# Mutating a minibinder against the repressor YtrA

YtrA is a helix-turn-helix transcriptional repressor from Bacillota, and the sequence used here may represent just one domain of it.

Target sequence: MLFSISPRNPVPLYQQIVEQIRAKILAGELPPGSQLPSIRELAKELTTSMITTKRAYLELEKEGLLITRPGLGTFVAGVRPEMVASLKQARVKEHLQAAIQEARRVGMQDQELRALLEELLEWGGEPPG

Its binding site centers on a helix and extends over neighboring loops and strands. The binder is a helical protein of 90 residues.

Starting binder sequence: SPLSPEAVRRFMEILRELLPLAPRMEGSELFDLLNRLVEERTGMPPETFYDRLEDQDPEMPDIMASEFDGGAAALAGMMRRMVAAWERRQ

The two are predicted to dock like this:
């Protein structure tokens, strides 16, 4: 399982773990019923404390993405379709908010931003360069 | 470098203070409070504190890694086990 975790990132370490596991689940890299690494194994892999890793797993359980079976391990839960849609929307919303903030910082008017978005959607989301 | 006995004692005191509150708190809120108190009372970033505790105390890795039901009850169980393990070795 490939992760990009950094203490220099202003996002807390546990949240970086949550976001990356959620993304893998939504992308189908971790299908329902898959067993996640143990807290010890993941903490070693990520070079982070076990308590931080445990916090990340607890957060994903609260979201309904993981289920713990005591004595057996932690597994990817079966996620309902409406929850998948909501999680995808929240992730996209984060990126759009960042883009809007940057556009306003550089003085781009909202109409210009709308036109740019329409252009990007027409090209399939790939920027011209 | 290892944690001083005083730093570990302060940490266990934090755990004892938080245990009665844990049933009334969300897990994420309890983690945030724990981390804040660790930094305030030990002067050390929480991640550094936890890394050192895990390295120097032979039982802490197993307790922290233990599987459990989600939520604040699971965190309280972990905290209780950490205190109990430490007290047995005093």
């Amino acid at each position: 399982m490939l992760f990009s975790i950094s203490p220099r990132n202003p996002v807390p370490l546990y949240q970086q773990i949550v976001e990356q596991i959620r993304a893998k689940i939504l992308a189908g890299e971790l299908p329902p019923g898959s067993q996640l690494p143990s807290i010890r194994e993941l903490a070693k892999e990520l070079t982070t404390s076990m308590i931080t890793t445990k916090r990340a797993y607890l957060e994903l359980e609260k979201e309904g993405l993981l289920i713990t079976r005591p004595g057996l391990g932690t597994f990817v839960a079966g996620v309902r379709p409406e929850m998948v849609a909501s999680l995808k929307q929240a992730r996209v919303k984060e990126h759009l908010q960042a883009a809007i903030q940057e556009a306003r910082r550089v003085g781009m008017q909202d109409q210009e931003l709308r036109a740019l978005l329409e252009e990007l959607l027409e090209w399939g989301g790939e920027p011209p360069g | 470098s290892p944690l001083s006995p005083e730093a570990v004692r302060r940490f266990m005191e934090i755990l004892r203070e938080l245990l009665p509150l844990a049933p009334r708190m969300e897990g994420s809120e309890l983690f945030d409070l724990l981390n804040r108190l660790v930094e305030e009372r030990t002067g050390m970033p929480p991640e550094t504190f936890y890394d050192r505790l895990e390295d120097q105390d032979p039982e802490m890795p197993d307790i922290m890694a233990s599987e459990f039901d989600g939520g604040a009850a699971a965190l309280a169980g972990m905290m209780r086990r950490m205190v109990a393990a430490w007290e047995r070795r005093q």

The target's central helix presents the nonpolar side chains M50, I51 and L58 among the charged K54, R55, E61 and K62. Just before it lies a polar loop of T47, T48 and S49. Target residues I39 and R40, on another helix, and T68, G73 and T74, on strands, form a further part of the site.

All structures and binding changes described here are computational predictions, not experimental observations. Each design is compared with the parent sequence, meaning the best sequence so far.

## Design 1: A65->L and S66->L

The model says that A65->L with S66->L greatly weakens the interface. In the parent sequence, A65 on helix 4 rests against target R40, and the backbone of the adjoining loop residue S66 hydrogen-bonds to target K54. The variant has no reliable binding pose. Two leucines may be too bulky here, although their effects cannot be separated. Neither is kept.

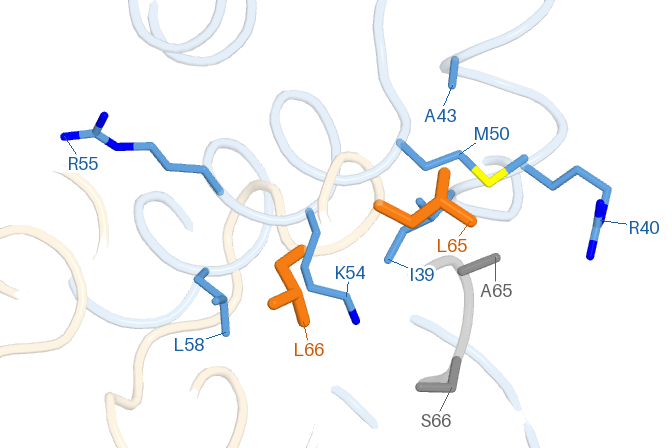
A65->L and S66->L overlaid on the parent pose near target R40, M50 and K54, with old side chains gray, new ones orange and target residues blue. Each close-up shows one of several predicted models, with close polar atoms joined by dashes; some don't hold up in repeat predictions, and the text doesn't count them.

## Design 2: L34->V and E54->W

The predicted affinity of the L34->V, E54->W variant sinks far below that of the parent sequence. Binder L34, on helix 2, only grazes target I51. Binder E54, on helix 3, lies against target S49 and M50 and hydrogen-bonds to the M50 backbone. Tryptophan cannot accept that bond as a carboxylate does, which is a plausible cause, but the smaller valine could also loosen the binder's own packing. The model cannot place the variant confidently, and both mutations are dropped.

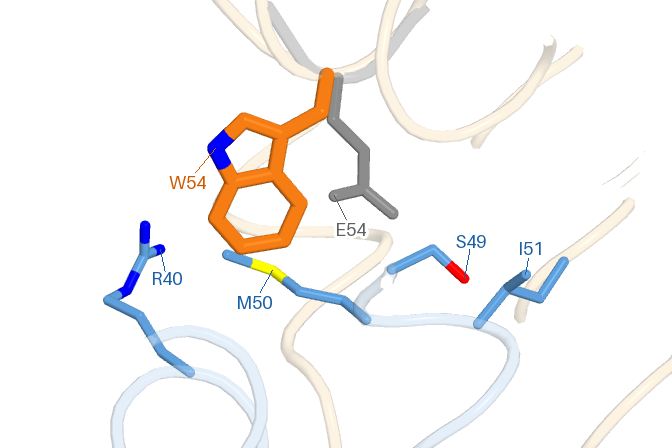
E54->W overlaid on the parent pose beside target S49, M50 and I51.

## Design 3: N35->Q

It seems from the model that N35->Q is unfavorable to binding. Binder N35, on helix 2, makes only marginal contact with target R55, and glutamine offers the same amide one methylene farther out. Even so, the pose becomes uncertain. The contacts do not explain this result, and N35 stays.

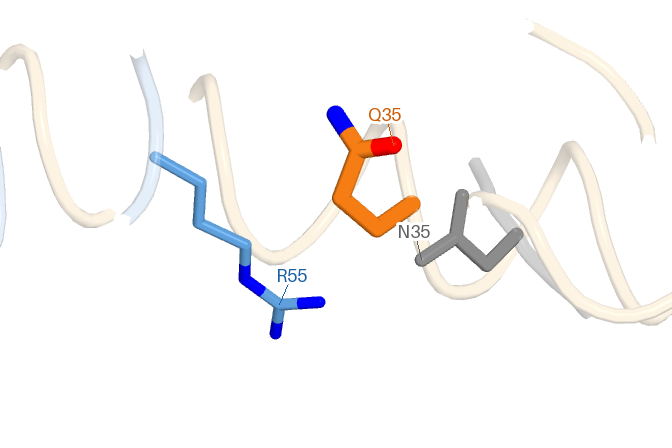
N35->Q beside target R55.

## Design 4: E47->K

The E47->K substitution sharply reduces predicted affinity for the target. Binder E47, on helix 3, sits against target L13 and S49 and hydrogen-bonds to the S49 backbone and the S49 and T52 side chains. A carboxylate suits such a cluster of hydrogen-bond donors. Lysine is itself a donor and presumably cannot sustain the network. No dependable pose emerges, and the parent sequence stands.

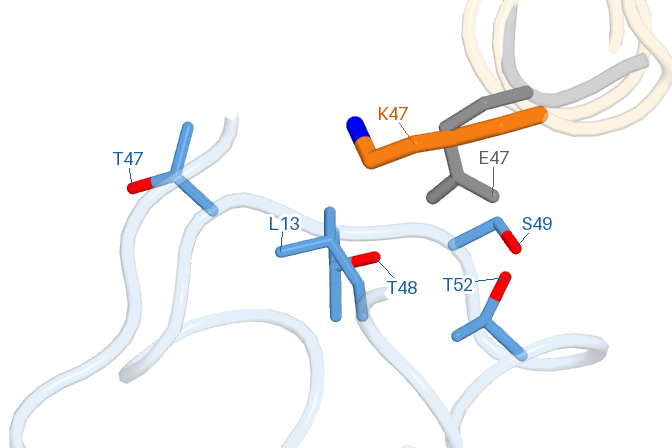
E47->K among target L13, S49 and T52.

## Design 5: D32->E and F68->L

According to the model, D32->E with F68->L severely weakens the interface. Binder D32, on helix 2, forms a salt bridge with target R55, while the binder's loop residue F68 brushes target K54, L58, E61 and T68. The mutations preserve charge and nonpolar character, respectively, so a change of shape may be responsible. Without a trustworthy pose, this pair does not reveal which mutation matters, and both are discarded.

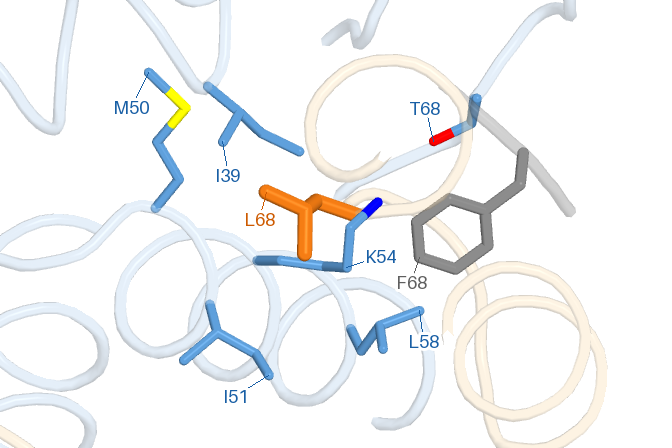
F68->L overlaid on the parent pose near target K54, L58 and T68.

## Design 6: A65->F and F68->Y

The computed affinity of the A65->F, F68->Y variant falls far below that of the parent sequence. A ring replaces the binder methyl group that meets target R40, and the lightly engaged binder F68 gains a hydroxyl. The resulting pose is unreliable, and neither mutation is kept. Together with design 1, this suggests limited room at binder position 65, though both tests include a second mutation.

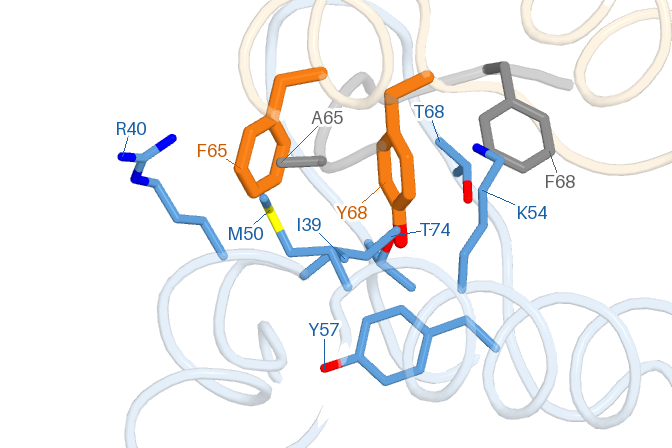
A65->F and F68->Y near target I39, R40, K54 and T68.

## Design 7: F68->E and D69->S

Placed in the parent sequence, F68->E with D69->S appears highly favorable to modelled binding. Binder E68 makes only light contact with target L58, E61 and T68. Binder D69 merely skims target P70, whereas its replacement, S69, hydrogen-bonds to target E61.

Other contacts shift too. Binder E67 now lies against target I39 and hydrogen-bonds to the backbones of target I39 and T74, while losing its packing against target G73. Binder D51 loses its hydrogen bond to the target S49 backbone. The gain may reflect a better seated loop, with serine a more suitable partner than aspartate for the acidic target E61. Neither mutation can take sole credit, and both enter the parent sequence.

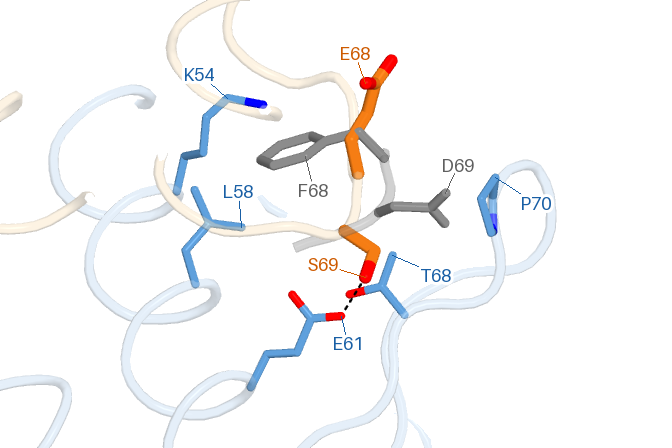
F68->E and D69->S near target K54, L58, E61, T68 and P70.

## Design 8: D51->R

The D51->R substitution enhances predicted affinity for the target. In the current parent sequence, D51 on helix 3 has no stable target contact, whereas arginine lies along target T47, T48 and S49. Its greater reach probably explains the gain, since this loop offers no charged partner. Elsewhere, binder E67 regains its packing against target G73 but loses its hydrogen bonds to target T74, and the backbone of binder G70 releases target E61. R51 is carried forward.

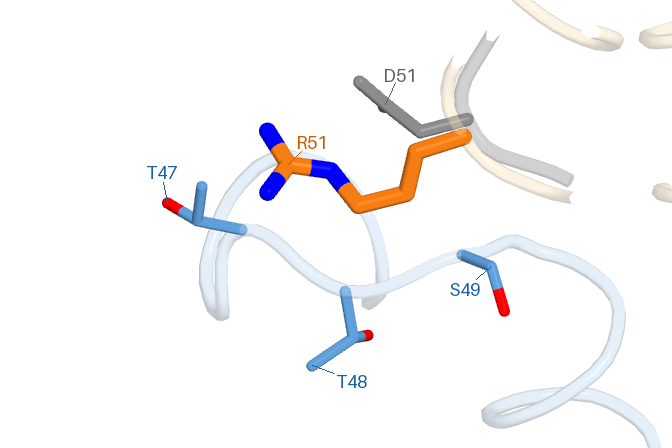
D51->R beside target T47, T48 and S49.

## Design 9: E47->L

The model says that E47->L greatly weakens the interface. Leucine could in principle pack against target L13, T48 and S49 as the glutamate does, but its side chain cannot hydrogen-bond to target S49 or T52. The variant finds no convincing pose, so E47 is retained. Both a positive and a nonpolar replacement fare badly, suggesting that this position needs a hydrogen-bond acceptor.

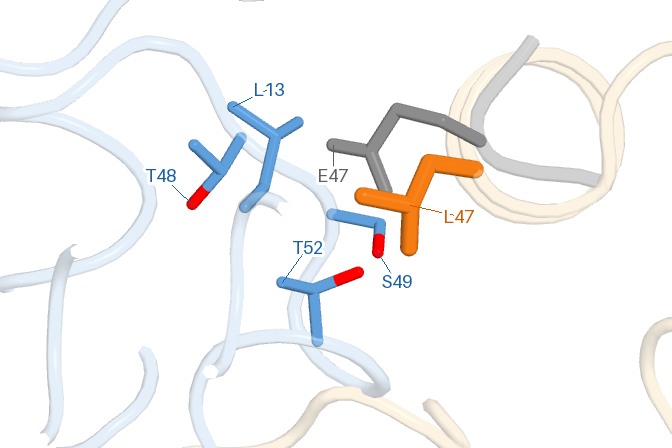
E47->L overlaid on the parent pose among target L13, T48, S49 and T52.

## Design 10: S28->E and D62->N

The affinity of the S28->E, D62->N variant is expected to drop far below that of the parent sequence. Binder S28, on helix 2, hydrogen-bonds to target R55 through both backbone and side chain, and binder D62, on helix 4, forms a salt bridge with target R40. Glutamate may crowd the first site, while asparagine removes the charge at the second. Either could be responsible, and the pose is too uncertain to tell. Both mutations are set aside.

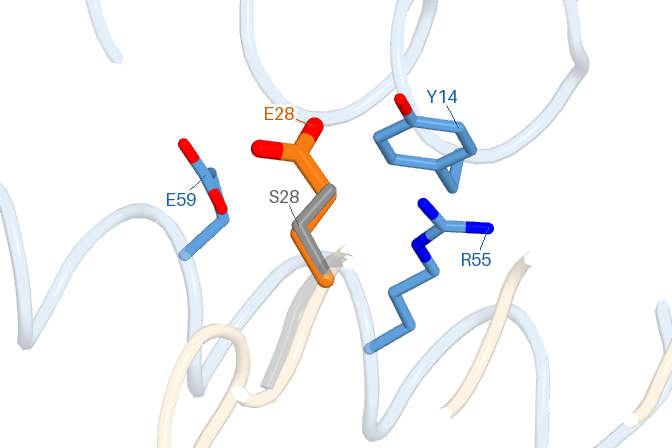
S28->E overlaid on the parent pose near target Y14, R55 and E59.

## Design 11: F31->V and Y50->F

It seems that F31->V with Y50->F is inconsequential for predicted binding. Binder F31, on helix 2, spans target I51, R55 and L58, whereas valine reaches only R55. On helix 3, binder F50 meets target I51 as the tyrosine does, so that contact needs no hydroxyl.

Binder S28 loses its hydrogen bonds to target R55 and binder P61 leaves target M50, while binder E47 gains a hydrogen bond to target T48. The level outcome suggests that losing the S28 bonds is not enough to explain design 10. The parent sequence is unchanged.

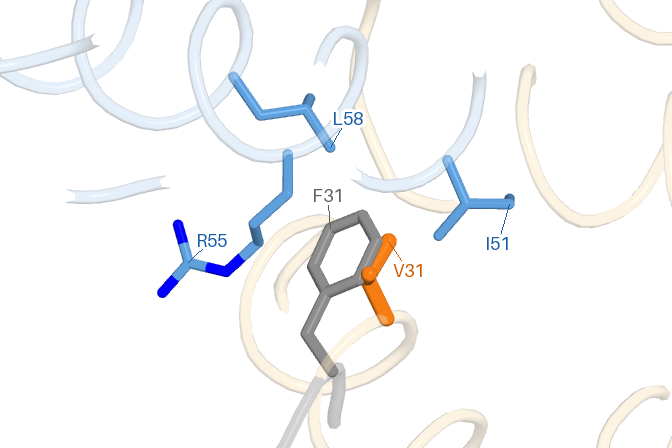
F31->V facing target I51, R55 and L58.

## Design 12: I63->L

The I63->L substitution is about neutral with respect to computed affinity. Either isomer at this helix 4 position scarcely reaches target K54, which probably accounts for the tolerance. Binder Y50 picks up a contact with target S49 without evident benefit, and I63 stays.

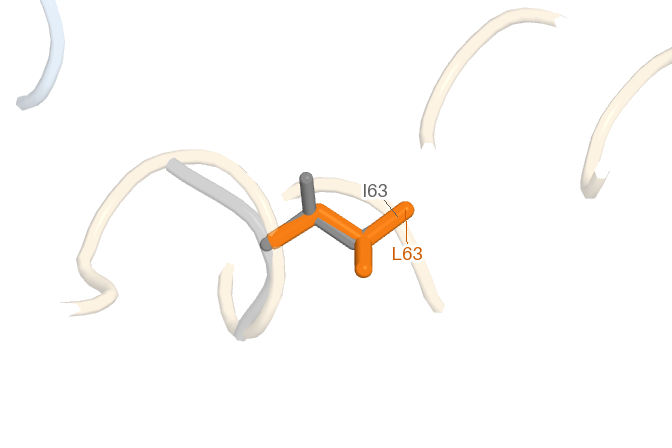
I63->L, with no target residue close enough to be drawn.

## Design 13: D32->Y

In the model, D32->Y weakens the interface drastically. The binder's aspartate pairs with the positive target R55, whereas tyrosine is neutral and much larger. Loss of the salt bridge, crowding or both may be why no reliable pose is found. The mutation is rejected.

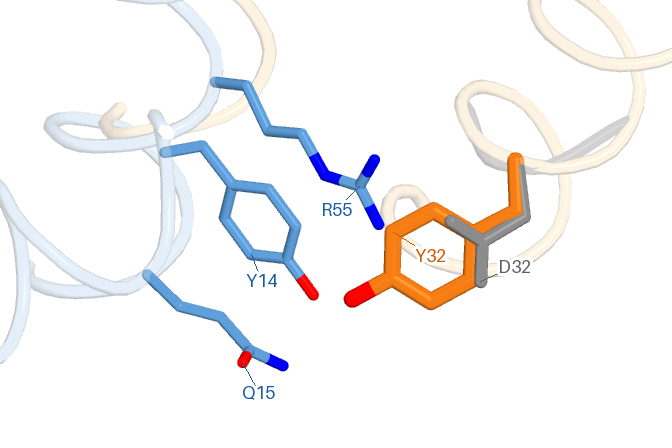
D32->Y overlaid on the parent pose near target Y14, Q15 and R55.

## Design 14: D32->E and R51->K

The predicted affinity of the D32->E, R51->K variant stays roughly level with that of the parent sequence. Binder E32 keeps the salt bridge with target R55 and also packs against it. Binder K51 still lies along target T48 and S49 and hydrogen-bonds to the target T47 backbone. Hydrogen bonds also return between binder E67 and the target T74 backbone, and between the binder G70 backbone and target E61.

Both replacements seem able to do their predecessors' work. This makes F68->L the likelier cause of the loss in design 5, although the surrounding sequence differs. With no clear gain, neither mutation is adopted.

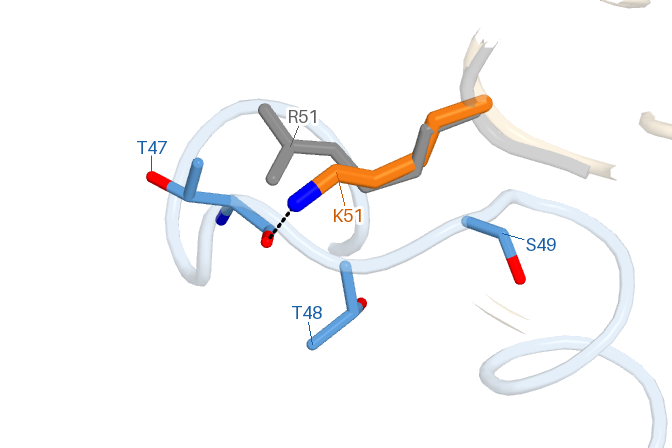
R51->K beside target T47, T48 and S49.

## Design 15: F31->W and Y50->V

In the parent sequence, F31->W with Y50->V appears very unfavorable to modelled binding. Both original binder rings contact target I51, and the variant cannot be placed with confidence. Design 11 tolerates a smaller residue at binder position 31 with a ring kept at 50. Here tryptophan may be too large, valine too short, or both. Neither is kept.

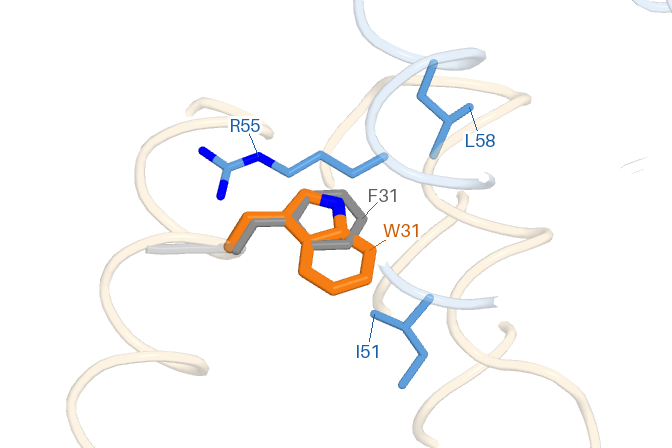
F31->W overlaid on the parent pose facing target I51, R55 and L58.

## Design 16: E26->T and S66->Y

The E26->T and S66->Y substitutions together greatly reduce predicted affinity. Both lie in binder loops. Threonine cannot reproduce the salt bridge from binder E26 to target K62. Binder S66 bonds to target K54 through its backbone, which tyrosine retains, but a bulky ring could displace the loop, as leucine may in design 1. The pose is uncertain and the effects are inseparable, so the cause remains open. The parent sequence stands.

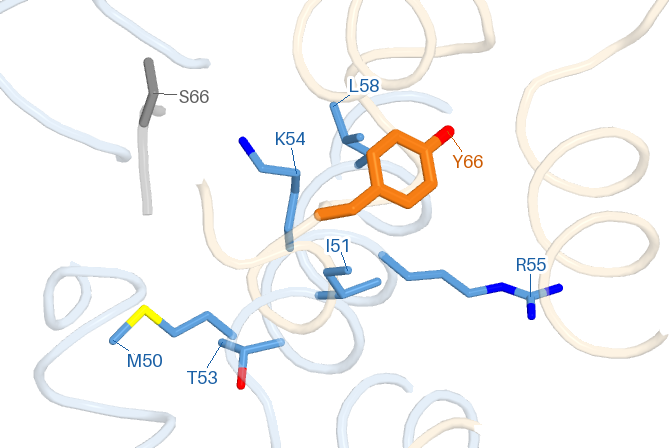
S66->Y overlaid on the parent pose near target M50, I51 and K54.

## The resulting binder

The best sequence is design 8, which carries D51->R, F68->E and D69->S and is predicted to bind far better than the starting sequence.

Final binder sequence: SPLSPEAVRRFMEILRELLPLAPRMEGSELFDLLNRLVEERTGMPPETFYRRLEDQDPEMPDIMASEESGGAAALAGMMRRMVAAWERRQ

Its interface is modelled with confidence. In this complex, binder E68 forms a salt bridge with target K54 and binder A74 rests on target L58. The binder S69 hydrogen bond of design 7 is not among the main contacts.

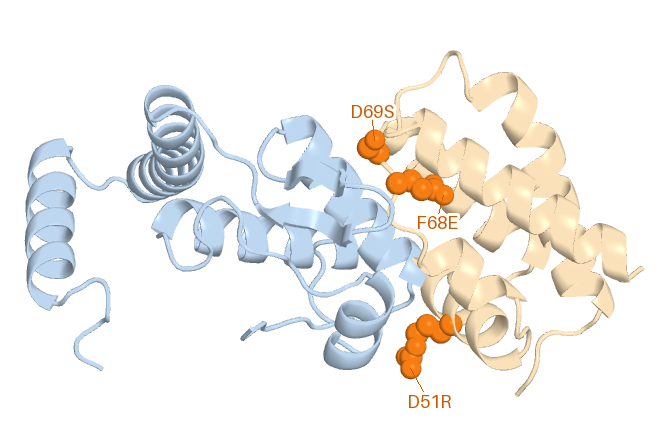
The whole final complex, with the target pale blue, the binder pale orange and side chains that differ from the start as orange spheres.

## What YtrA wants from a binder

The predictions favor acidic side chains facing the target's basic ones: binder E26 with target K62, D32 with R55, D62 with R40, and E68 with K54. Of these, position 32 has the most direct support, as it appears to accept glutamate but not tyrosine. At the target's polar loop, the model favors glutamate at binder position 47 to accept hydrogen bonds, probably another at 54 for the nearby backbone, and a long arginine or lysine at 51.

Binder F31, Y50, M64 and M78 cover the nonpolar part of the target helix, and valine at 31 together with phenylalanine at 50 is tolerated. In the binder loop, the predictions favor E68 and S69 as a pair, beside an E67 that reaches the target backbone.

The clearest changes to avoid in the binder are lysine or leucine at 47, tyrosine at 32 and, less severely, glutamine at 35. Paired mutations also argue, with less certainty, against added bulk at 28, 31, 54, 65 and 66, against losing the ring at 50, and against removing the charges at 26 and 62.